Student: Which surface of the wheat Bowman-Birk type trypsin inhibitor does this antibody Fv cover?

The target is: EEAMPSAWPCCDECGTCTRMIPPRCTCMDVSPSGCHPACKNCVQTTLGGRDVFWCMLRIENFCKRRCTPAR

The starting design is: VH: EVQLVQSGAEVKKPGSSVKVSCKASGYTFNDLNISWVRQAPGQGLEWMGVIIPRFNLGNYAQKFQGRVTITADESTSTAYMELSSLRSEDTAVYYCARELLGRVLTIIYWGQGTLVTVSS VL: NFMLTQPHSVSESPGKTVTISCTRSSGSSLDSSVQWYQQRPGSAPTTVIYEGDKRPSGVPDRFSGSIDSSSNSASLTISGLKTEDEADYYCQSLGGGPYTAVFGGGTKLTVL

Structure prediction before any mutation:
């Protein structure tokens, strides 16, 4: 079962980050069903011809922790 | 250690298809995206697309949309690139390349390359 | 959408320093997601810089990278040039959407 949204922001597939401290990063995570409820700019886009949802925000420390276990 | 080992060179006729394989060793295959990059003789590197194994989904550069299919087989840890309707200008070395874990398209590891020659 | 522009060629003498630029033509600012690849004649590319300024294991510290956000450019600097550094060099960054990449046109480095 998907965990509660209490651990957001998190990112499994980091995009780009500014060189500021703390860095502001984008996240490449996509979902067929929607973005995390806290994402204020959830866009529907295409990836490989499929409709997906992508959180199109640049957030402080977006890539600091993963959403899922890496192991 | 990360290794990417590609299938051998191929000679193809115009109008046919080619399918190049790239066997990845090491870490969990579904956690890492594999890109395909080609290089025509005397030319630069050209990104063709990527397989995202977690979603079983390919994403392609616009130039190749409709002619390329990039896939993955988790059970054999192998990615594939298939290019159809070959023309002489598709003669190139085709590389697979793999990203650093957790950093989308931060390509670190390169396969040895596969020469595909398209001649009439 | 946008391109990564590199000089077509650069040359410099052994022992000297060369800098190769990579400039994003438009769109969002170039940031820490830039990689640099070295390709010697007849060989596959190898990564010499990733994430703007980091070196993979085994790459000598005479290779360095930097990002200049104000000019929307990245640079690869090779100091103490050796003849074996003669190669083509490519920059790469993320493209304009999820899971897309773009490569620069490449720079031929001649060591004379």
């Amino acid at each position: 079962e998907e965990a509660m949204p209490s651990a957001w922001p998190c990112c499994d597939e980091c995009g780009t980050c500014t060189r500021m401290i703390p860095p502001r990063c984008t996240c490449m995570d996509v979902s067929p069903s929607g973005c995390h409820p806290a994402c204020k700019n959830c866009v529907q886009t295409t990836l490989g011809g499929r409709d997906v949802f992508w959180c199109m925000l640049r957030i402080e420390n977006f890539c600091k922790r993963r959403c899922t276990p890496a192991r | 250690e990360v290794q990417l080992v590609q299938s051998g060179a191929e000679v193809k006729k115009p109008g046919s298809s080619v399918k190049v394989s790239c066997k990845a060793s090491g870490y969990t295959f579904n956690d890492l995206n594999i890109s395909w990059v080609r290089q025509a003789p005397g030319q630069g590197l050209e990104w063709m697309g990527v397989i995202i194994p977690r979603f079983n989904l390919g994403n392609y550069a616009q130039k190749f949309q409709g002619r390329v299919t990039i896939t993955a087989d988790e059970s054999t840890s192998t990615a594939y690139m298939e290019l159809s309707s070959l023309r002489s200008e598709d003669t190139a070395v085709y590389y697979c390349a793999r990203e650093l874990l957790g950093r989308v398209l931060t390509i670190i590891y390169w396969g040895q390359g596969t020469l595909v020659t398209v001649s009439s | 959408n946008f391109m990564l522009t590199q000089p077509h060629s650069v040359s410099e003498s052994p022992g000297k320093t060369v800098t190769i630029s990579c400039t994003r033509s438009s769109g969002s600012s170039l940031d820490s997601s830039v990689q640099w690849y070295q390709q010697r004649p007849g060989s596959a590319p190898t990564t010499v810089i990733y994430e703007g300024d980091k070196r993979p294991s085994g790459v000598p510290d005479r290779f360095s990278g930097s990002i200049d956000s104000s000019s929307n450019s990245a640079s690869l600097t090779i100091s103490g040039l050796k003849t074996e550094d003669e190669a083509d060099y490519y920059c790469q960054s993320l493209g304009g959407g999820p899971y897309t990449a773009v490569f620069g046109g490449g720079t031929k480095l001649t060591v004379l």

Tutor: It covers the stretch from Asp12 to Arg19, which includes a short strand, and a hydrophobic patch of Met28, Val30, Leu47 and Trp54. Target residues have no prefix, while binder residues carry H: or L: for the heavy or light chain, numbered sequentially rather than by an antibody scheme. Every structure and outcome here is computed, not measured.

Student: H:Gly58, in CDR-H2, only grazes Gly48. Does H:Gly58Thr give a stronger binder, a weaker one, or no change?

Tutor: A much stronger predicted binder, and the best design so far. Threonine merely brushes Leu47 and Gly48, but nearby H:Phe55 gains contact with Glu13, and H:Arg54 trades its Asp12 salt bridge for a hydrogen bond to Thr68. Replacing flexible glycine may settle the loop into a better arrangement.

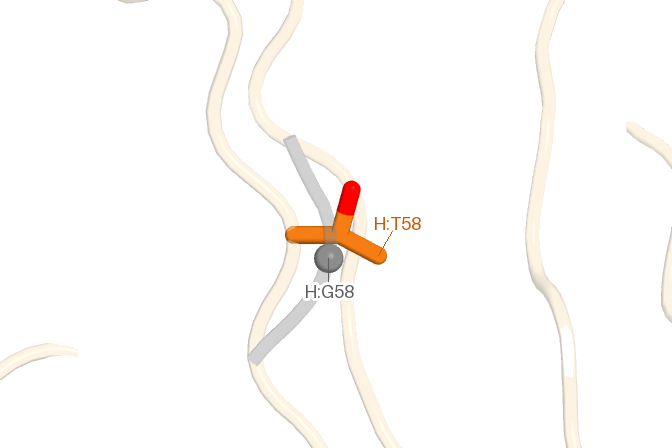
H:Gly58Thr, with the old residue gray and the new orange; target residues, blue in close-ups, are too distant to appear here. Throughout, dashed lines are the polar contacts of just the one model drawn; the text follows the consensus of the predictions, so the two can differ.

Student: H:Asn56 hydrogen-bonds to Arg50 through its backbone, and H:Thr58 has those light contacts. Is H:Asn56Met/H:Thr58Ala affinity-enhancing, affinity-reducing or neutral?

Tutor: Probably affinity-reducing in the prediction, so it is dropped. Methionine keeps the Arg50 bond, and alanine makes a backbone bond with Gly48. Losing the branched threonine might loosen the loop, but neither mutation can be singled out.

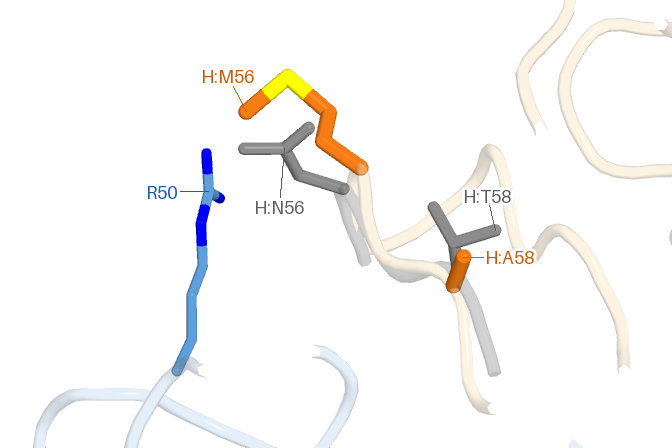
H:Asn56Met/H:Thr58Ala, shown with the target's Arg50.

Student: L:Pro98, in CDR-L3, rests against Leu47 and Trp54, and H:Asn56 has its Arg50 bond. What happens to binding with H:Asn56Asp/L:Pro98Thr?

Tutor: Predicted binding falls sharply, and neither mutation stays. The binder can no longer be placed reliably, so its new contacts are unknown. Losing a rigid ring on the hydrophobic patch is a plausible cause, though this pair alone cannot establish it.

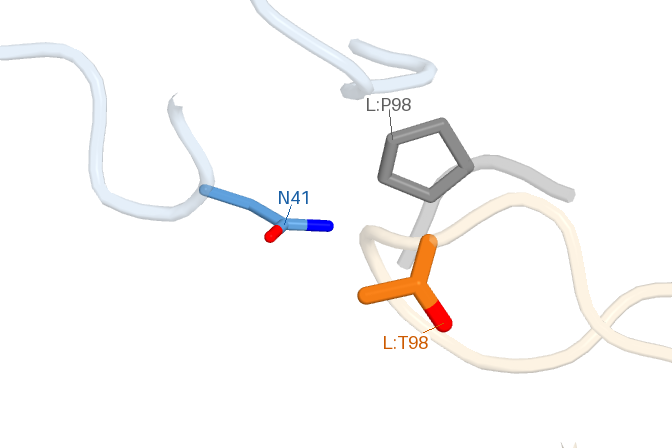
L:Pro98Thr, with the old binder laid onto the new pose and the target's Asn41 drawn.

Student: H:Glu99, in CDR-H3, sits near the like-charged Glu13. L:Tyr99 touches Met28 and Leu47 and hydrogen-bonds to the Met28 backbone. Would H:Glu99Arg/L:Tyr99Val hurt binding?

Tutor: Yes, it is predicted to hurt badly, leaving no trustworthy pose, and is discarded. Arginine looks complementary to Glu13, but valine lacks tyrosine's reach and hydroxyl. Either mutation could be responsible.

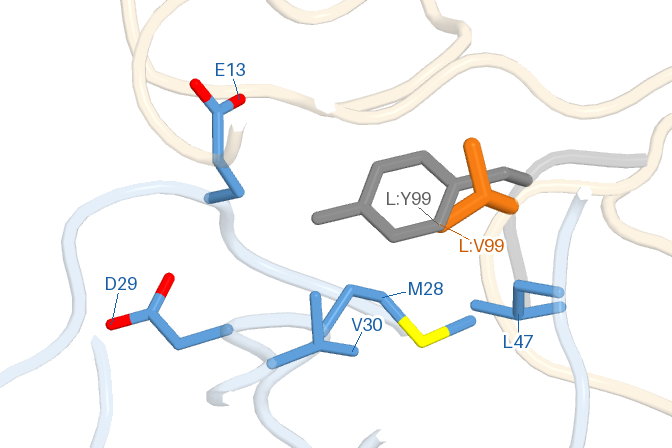
L:Tyr99Val, shown with the target's Glu13, Met28, Asp29, Val30 and Leu47.

Student: Neither L:Leu30 in CDR-L1 nor L:Gly96 in CDR-L3 has a lasting target contact. Is L:Leu30Asp/L:Gly96Asp stronger, weaker or unchanged?

Tutor: Slightly stronger by prediction, so both mutations carry forward. L:Asp30 skims Thr18 and Arg19, L:Asp96 still has no steady partner, and H:Arg54 gains a salt bridge to Glu13. Extra negative charge may suit this arginine-rich site, but the credit cannot be divided.

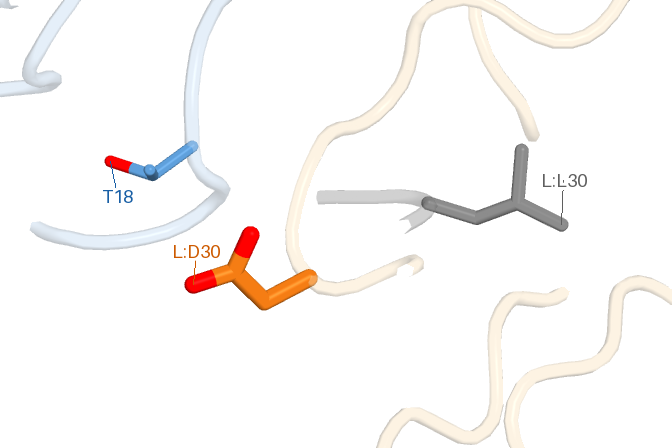
L:Leu30Asp, with the old binder laid onto the new pose and the target's Thr18 drawn.

Student: L:Asp31 lies against Thr16 and forms a salt bridge with Arg58. How would you categorise the effect of L:Asp31Met on affinity?

Tutor: Neutral, as modelled, so aspartate stays. Methionine makes no lasting contact, but neighbouring L:Asp30 takes over the Arg58 salt bridge, which may cushion the loss.

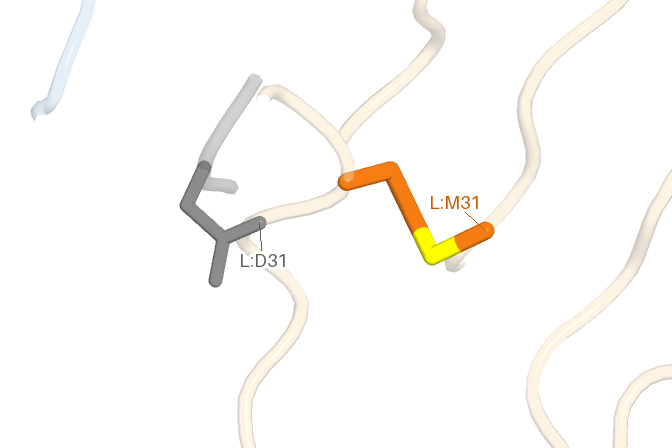
L:Asp31Met, with the old binder laid onto the new pose and no target residue near enough to draw.

Student: L:Gly97 has no regular partner on the target. If L:Gly97Pro goes in, what happens to binding?

Tutor: Predicted binding increases, making this the best design so far. The new proline lies against Leu47, while L:Pro98 shifts from Leu47 to Met28. The ring probably both covers more of the hydrophobic patch and stiffens CDR-L3.

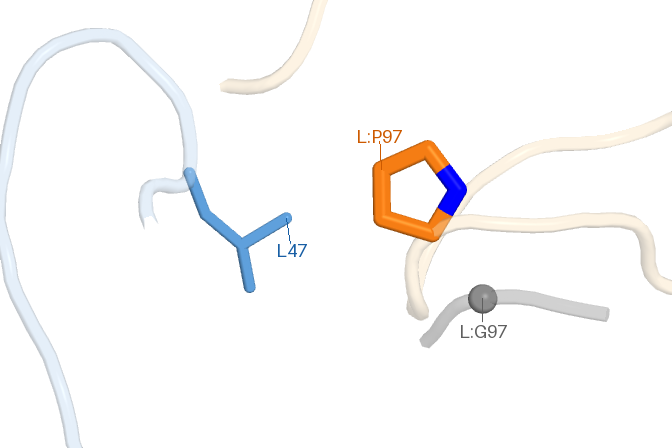
L:Gly97Pro, shown with the target's Leu47.

Student: H:Val104, in CDR-H3, touches Glu13, Cys14 and Met28, and pairs its backbone with that of Cys14. Would H:Val104Thr hurt?

Tutor: Yes, a slight loss is predicted, so valine stays. Threonine keeps the backbone pairing and adds hydrogen bonds to Glu13 and Cys14, but loses valine's packing. Those bonds may not repay the cost of taking a hydroxyl out of water.

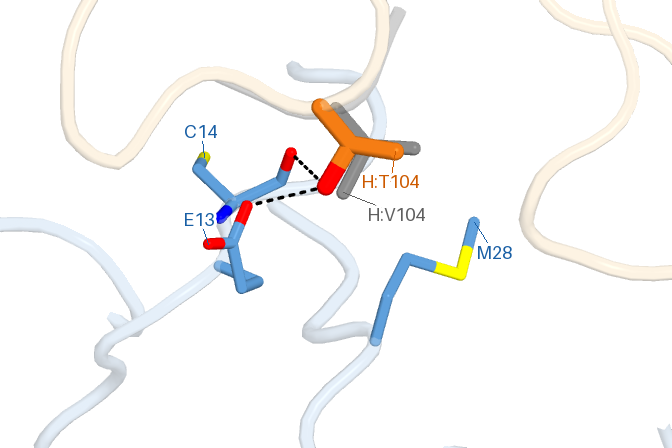
H:Val104Thr, shown with the target's Glu13, Cys14 and Met28.

Student: L:Ser33 sits against Thr16. Where does L:Ser33Asn belong: stronger, weaker or no change?

Tutor: No change is predicted, and serine remains. Asparagine keeps the Thr16 contact and adds a hydrogen bond to the Gly15 backbone, perhaps only replacing one made with water.

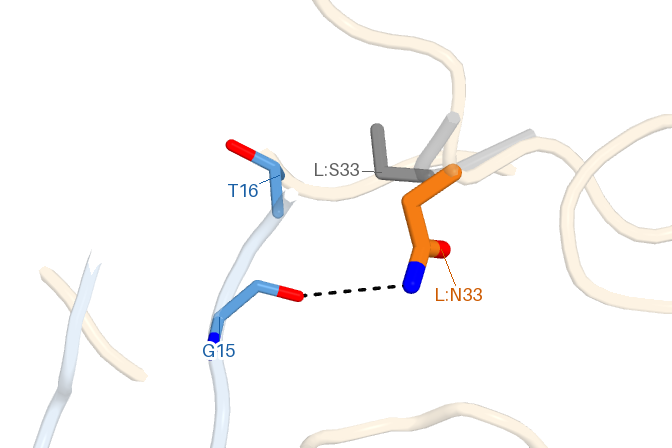
L:Ser33Asn, shown with the target's Gly15 and Thr16.

Student: L:Tyr99 now leans on Met28 and hydrogen-bonds to its backbone. Does L:Tyr99Asn enhance affinity, reduce it or leave it alone?

Tutor: It greatly reduces predicted affinity and is rejected. No dependable pose emerges. Asparagine is probably too short to replace either the ring or its hydroxyl, which suggests that losing tyrosine could also account for the H:Glu99Arg/L:Tyr99Val result.

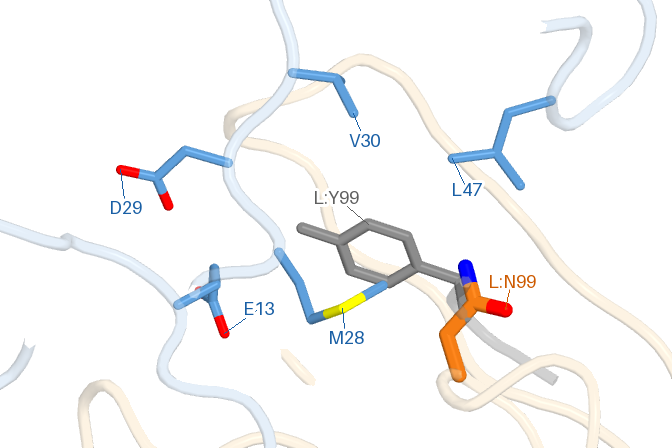
L:Tyr99Asn, shown with the target's Glu13, Met28, Asp29, Val30 and Leu47.

Student: H:Asn56 still has its backbone bond to Arg50. What happens with H:Asn56Asp alone?

Tutor: Predicted binding stays put, and asparagine is kept. The bond survives, presumably because it needs no particular side chain. That points to L:Pro98Thr as the damaging half of the earlier pair, although the surrounding design now differs.

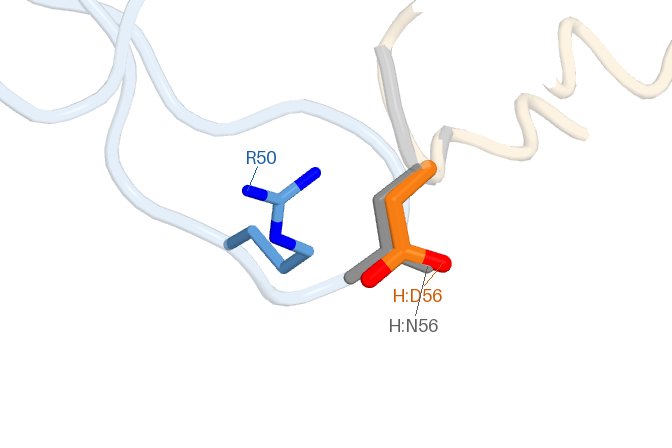
H:Asn56Asp, shown with the target's Arg50.

Student: H:Asn30, in CDR-H1, touches Arg71. Would H:Asn30Ser weaken the binder's hold?

Tutor: No real effect is expected, so it is not adopted. Serine loses the contact, but Arg71 ends the target chain and may be too mobile to offer much grip.

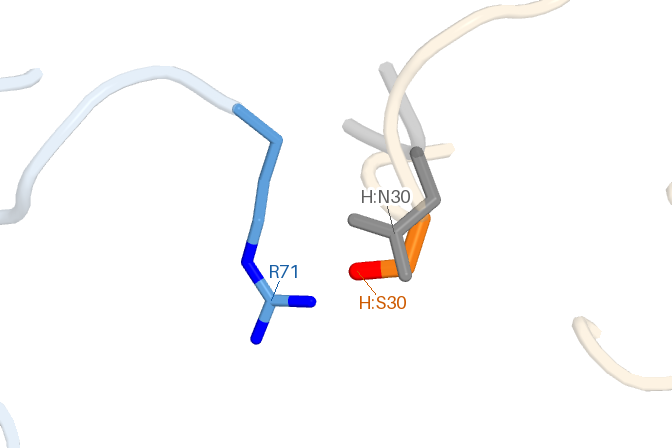
H:Asn30Ser, shown with the target's Arg71.

Student: L:Pro97 rests on Leu47. Is L:Pro97Val a stronger binder, a weaker one or the same?

Tutor: Slightly weaker in the prediction, so proline stays. Valine hardly reaches Leu47, and L:Pro98 loses Met28. With both glycine and valine trailing proline, the ring's shape and rigidity seem to matter beyond simple hydrophobicity.

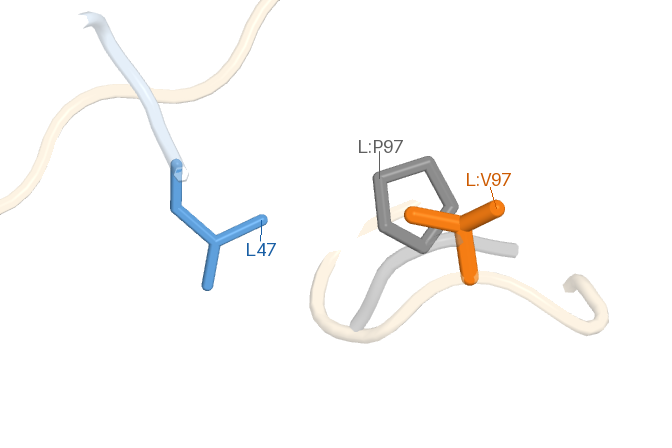
L:Pro97Val, shown with the target's Leu47.

Student: H:Val104 contacts Glu13, Cys14 and Met28, while L:Gly52 in CDR-L2 has no steady contact. Which affinity category fits H:Val104Thr/L:Gly52Asp?

Tutor: Affinity-reducing, as computed, and both are dropped. L:Asp52 forms a salt bridge with Arg19, and threonine again hydrogen-bonds to Glu13 and Cys14, this time keeping contact with Met28. Since threonine alone costs only a little, the aspartate appears to add harm despite its salt bridge, perhaps because the turn favors glycine.

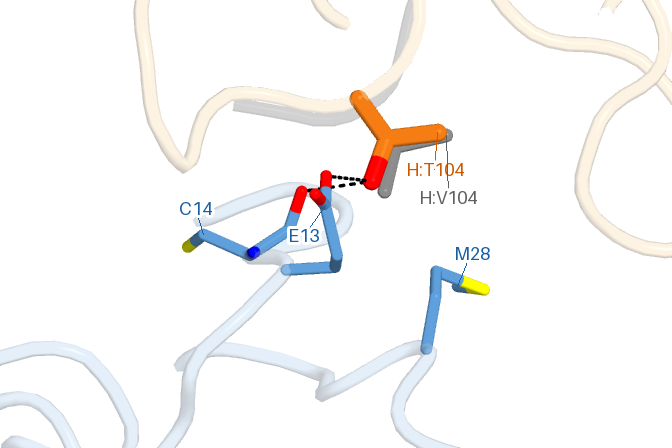
H:Val104Thr from this pair, shown with the target's Glu13, Cys14 and Met28.

Student: H:Phe29, in CDR-H1, makes no consistent target contact. What does H:Phe29Met do to binding?

Tutor: Modelled binding holds level, so phenylalanine remains. Methionine reaches Arg71 as H:Asn30 lets go of it, possibly an even trade. New salt bridges elsewhere, to Asp12 and Arg19, bring no evident gain.

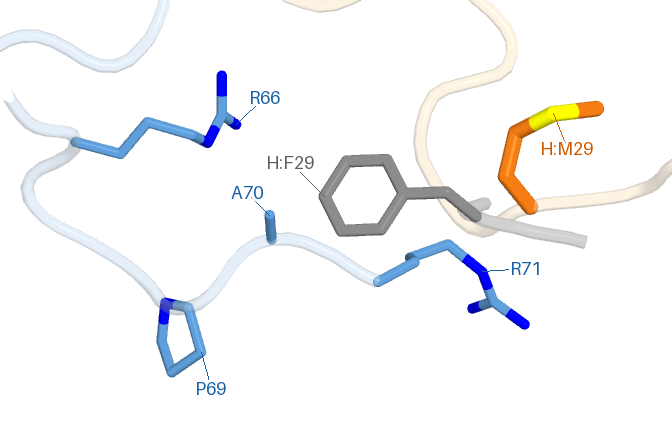
H:Phe29Met, shown with the target's Arg66, Pro69, Ala70 and Arg71.

Student: H:Arg54 hydrogen-bonds to Thr68 but sits near the positive Arg66. Would H:Arg54Trp hurt?

Tutor: Yes, it is predicted to hurt, and arginine stays. Tryptophan removes the like-charge pairing and lies against Thr68 and Arg71, but forfeits the hydrogen bond. Arginine may also suit the acidic Asp12 and Glu13, with which it forms salt bridges in several variants.

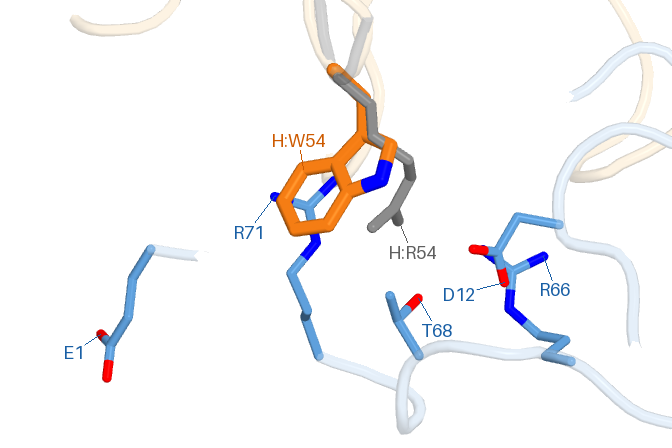
H:Arg54Trp, shown with the target's Glu1, Asp12, Arg66, Thr68 and Arg71.

Student: H:Asn59 just brushes Leu47 and Gly48. Is H:Asn59Thr stronger, weaker or unchanged?

Tutor: Unchanged by prediction, so it is not kept. Threonine grazes only Gly48, and H:Thr58 loses the backbone bond it has by now with that residue. Neither side chain at H:59 seems to contribute much.

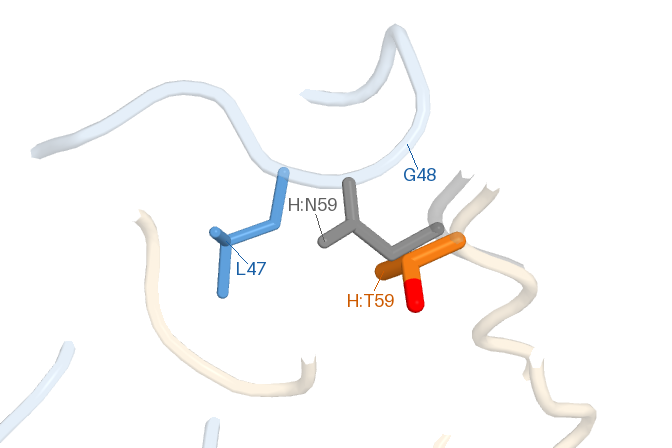
H:Asn59Thr, shown with the target's Leu47 and Gly48.

Student: Which design is best overall?

Tutor: The one carrying H:Gly58Thr/L:Leu30Asp/L:Gly96Asp/L:Gly97Pro. It is predicted to bind far better than the start, with moderate confidence in the modelled interface.

Its sequence is: VH: EVQLVQSGAEVKKPGSSVKVSCKASGYTFNDLNISWVRQAPGQGLEWMGVIIPRFNLTNYAQKFQGRVTITADESTSTAYMELSSLRSEDTAVYYCARELLGRVLTIIYWGQGTLVTVSS VL: NFMLTQPHSVSESPGKTVTISCTRSSGSSDDSSVQWYQQRPGSAPTTVIYEGDKRPSGVPDRFSGSIDSSSNSASLTISGLKTEDEADYYCQSLGDPPYTAVFGGGTKLTVL

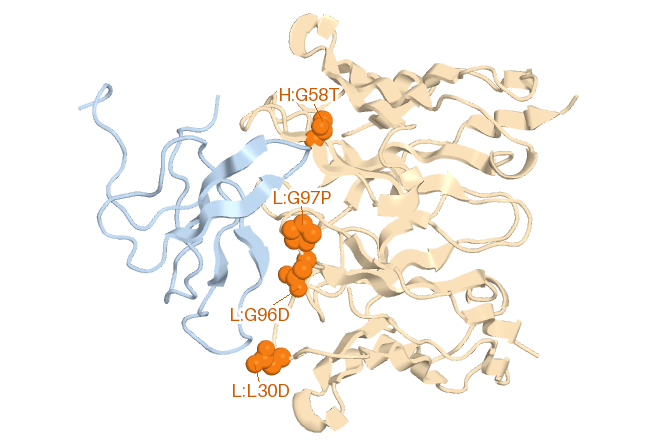
The final complex, with the target pale blue, the binder pale orange and the side chains that differ from the start as orange spheres.

Student: So what does this target want from a binder?

Tutor: The predictions favor rings over the hydrophobic patch: tyrosine at L:99 on Met28, proline at L:97 on Leu47, and probably proline at L:98 on Met28 and Trp54. Along the target's strand, H:Gly102 and H:Val104 make backbone bonds with Cys14, as L:Ser32 does with Cys17 just beyond it, and nonpolar valine is slightly preferred to threonine at H:104. In CDR-H2, they favor threonine over glycine at H:58 and arginine over tryptophan at H:54. Aspartates at L:30 and L:96 help a little as a pair, while H:29, H:30, H:56, H:59, L:31 and L:33 each tolerate the single mutation tried there.

They argue against shrinking L:Tyr99, replacing the CDR-L3 prolines, or giving up close packing for polar contacts. On this surface, an extra hydrogen bond or salt bridge often brings no predicted gain.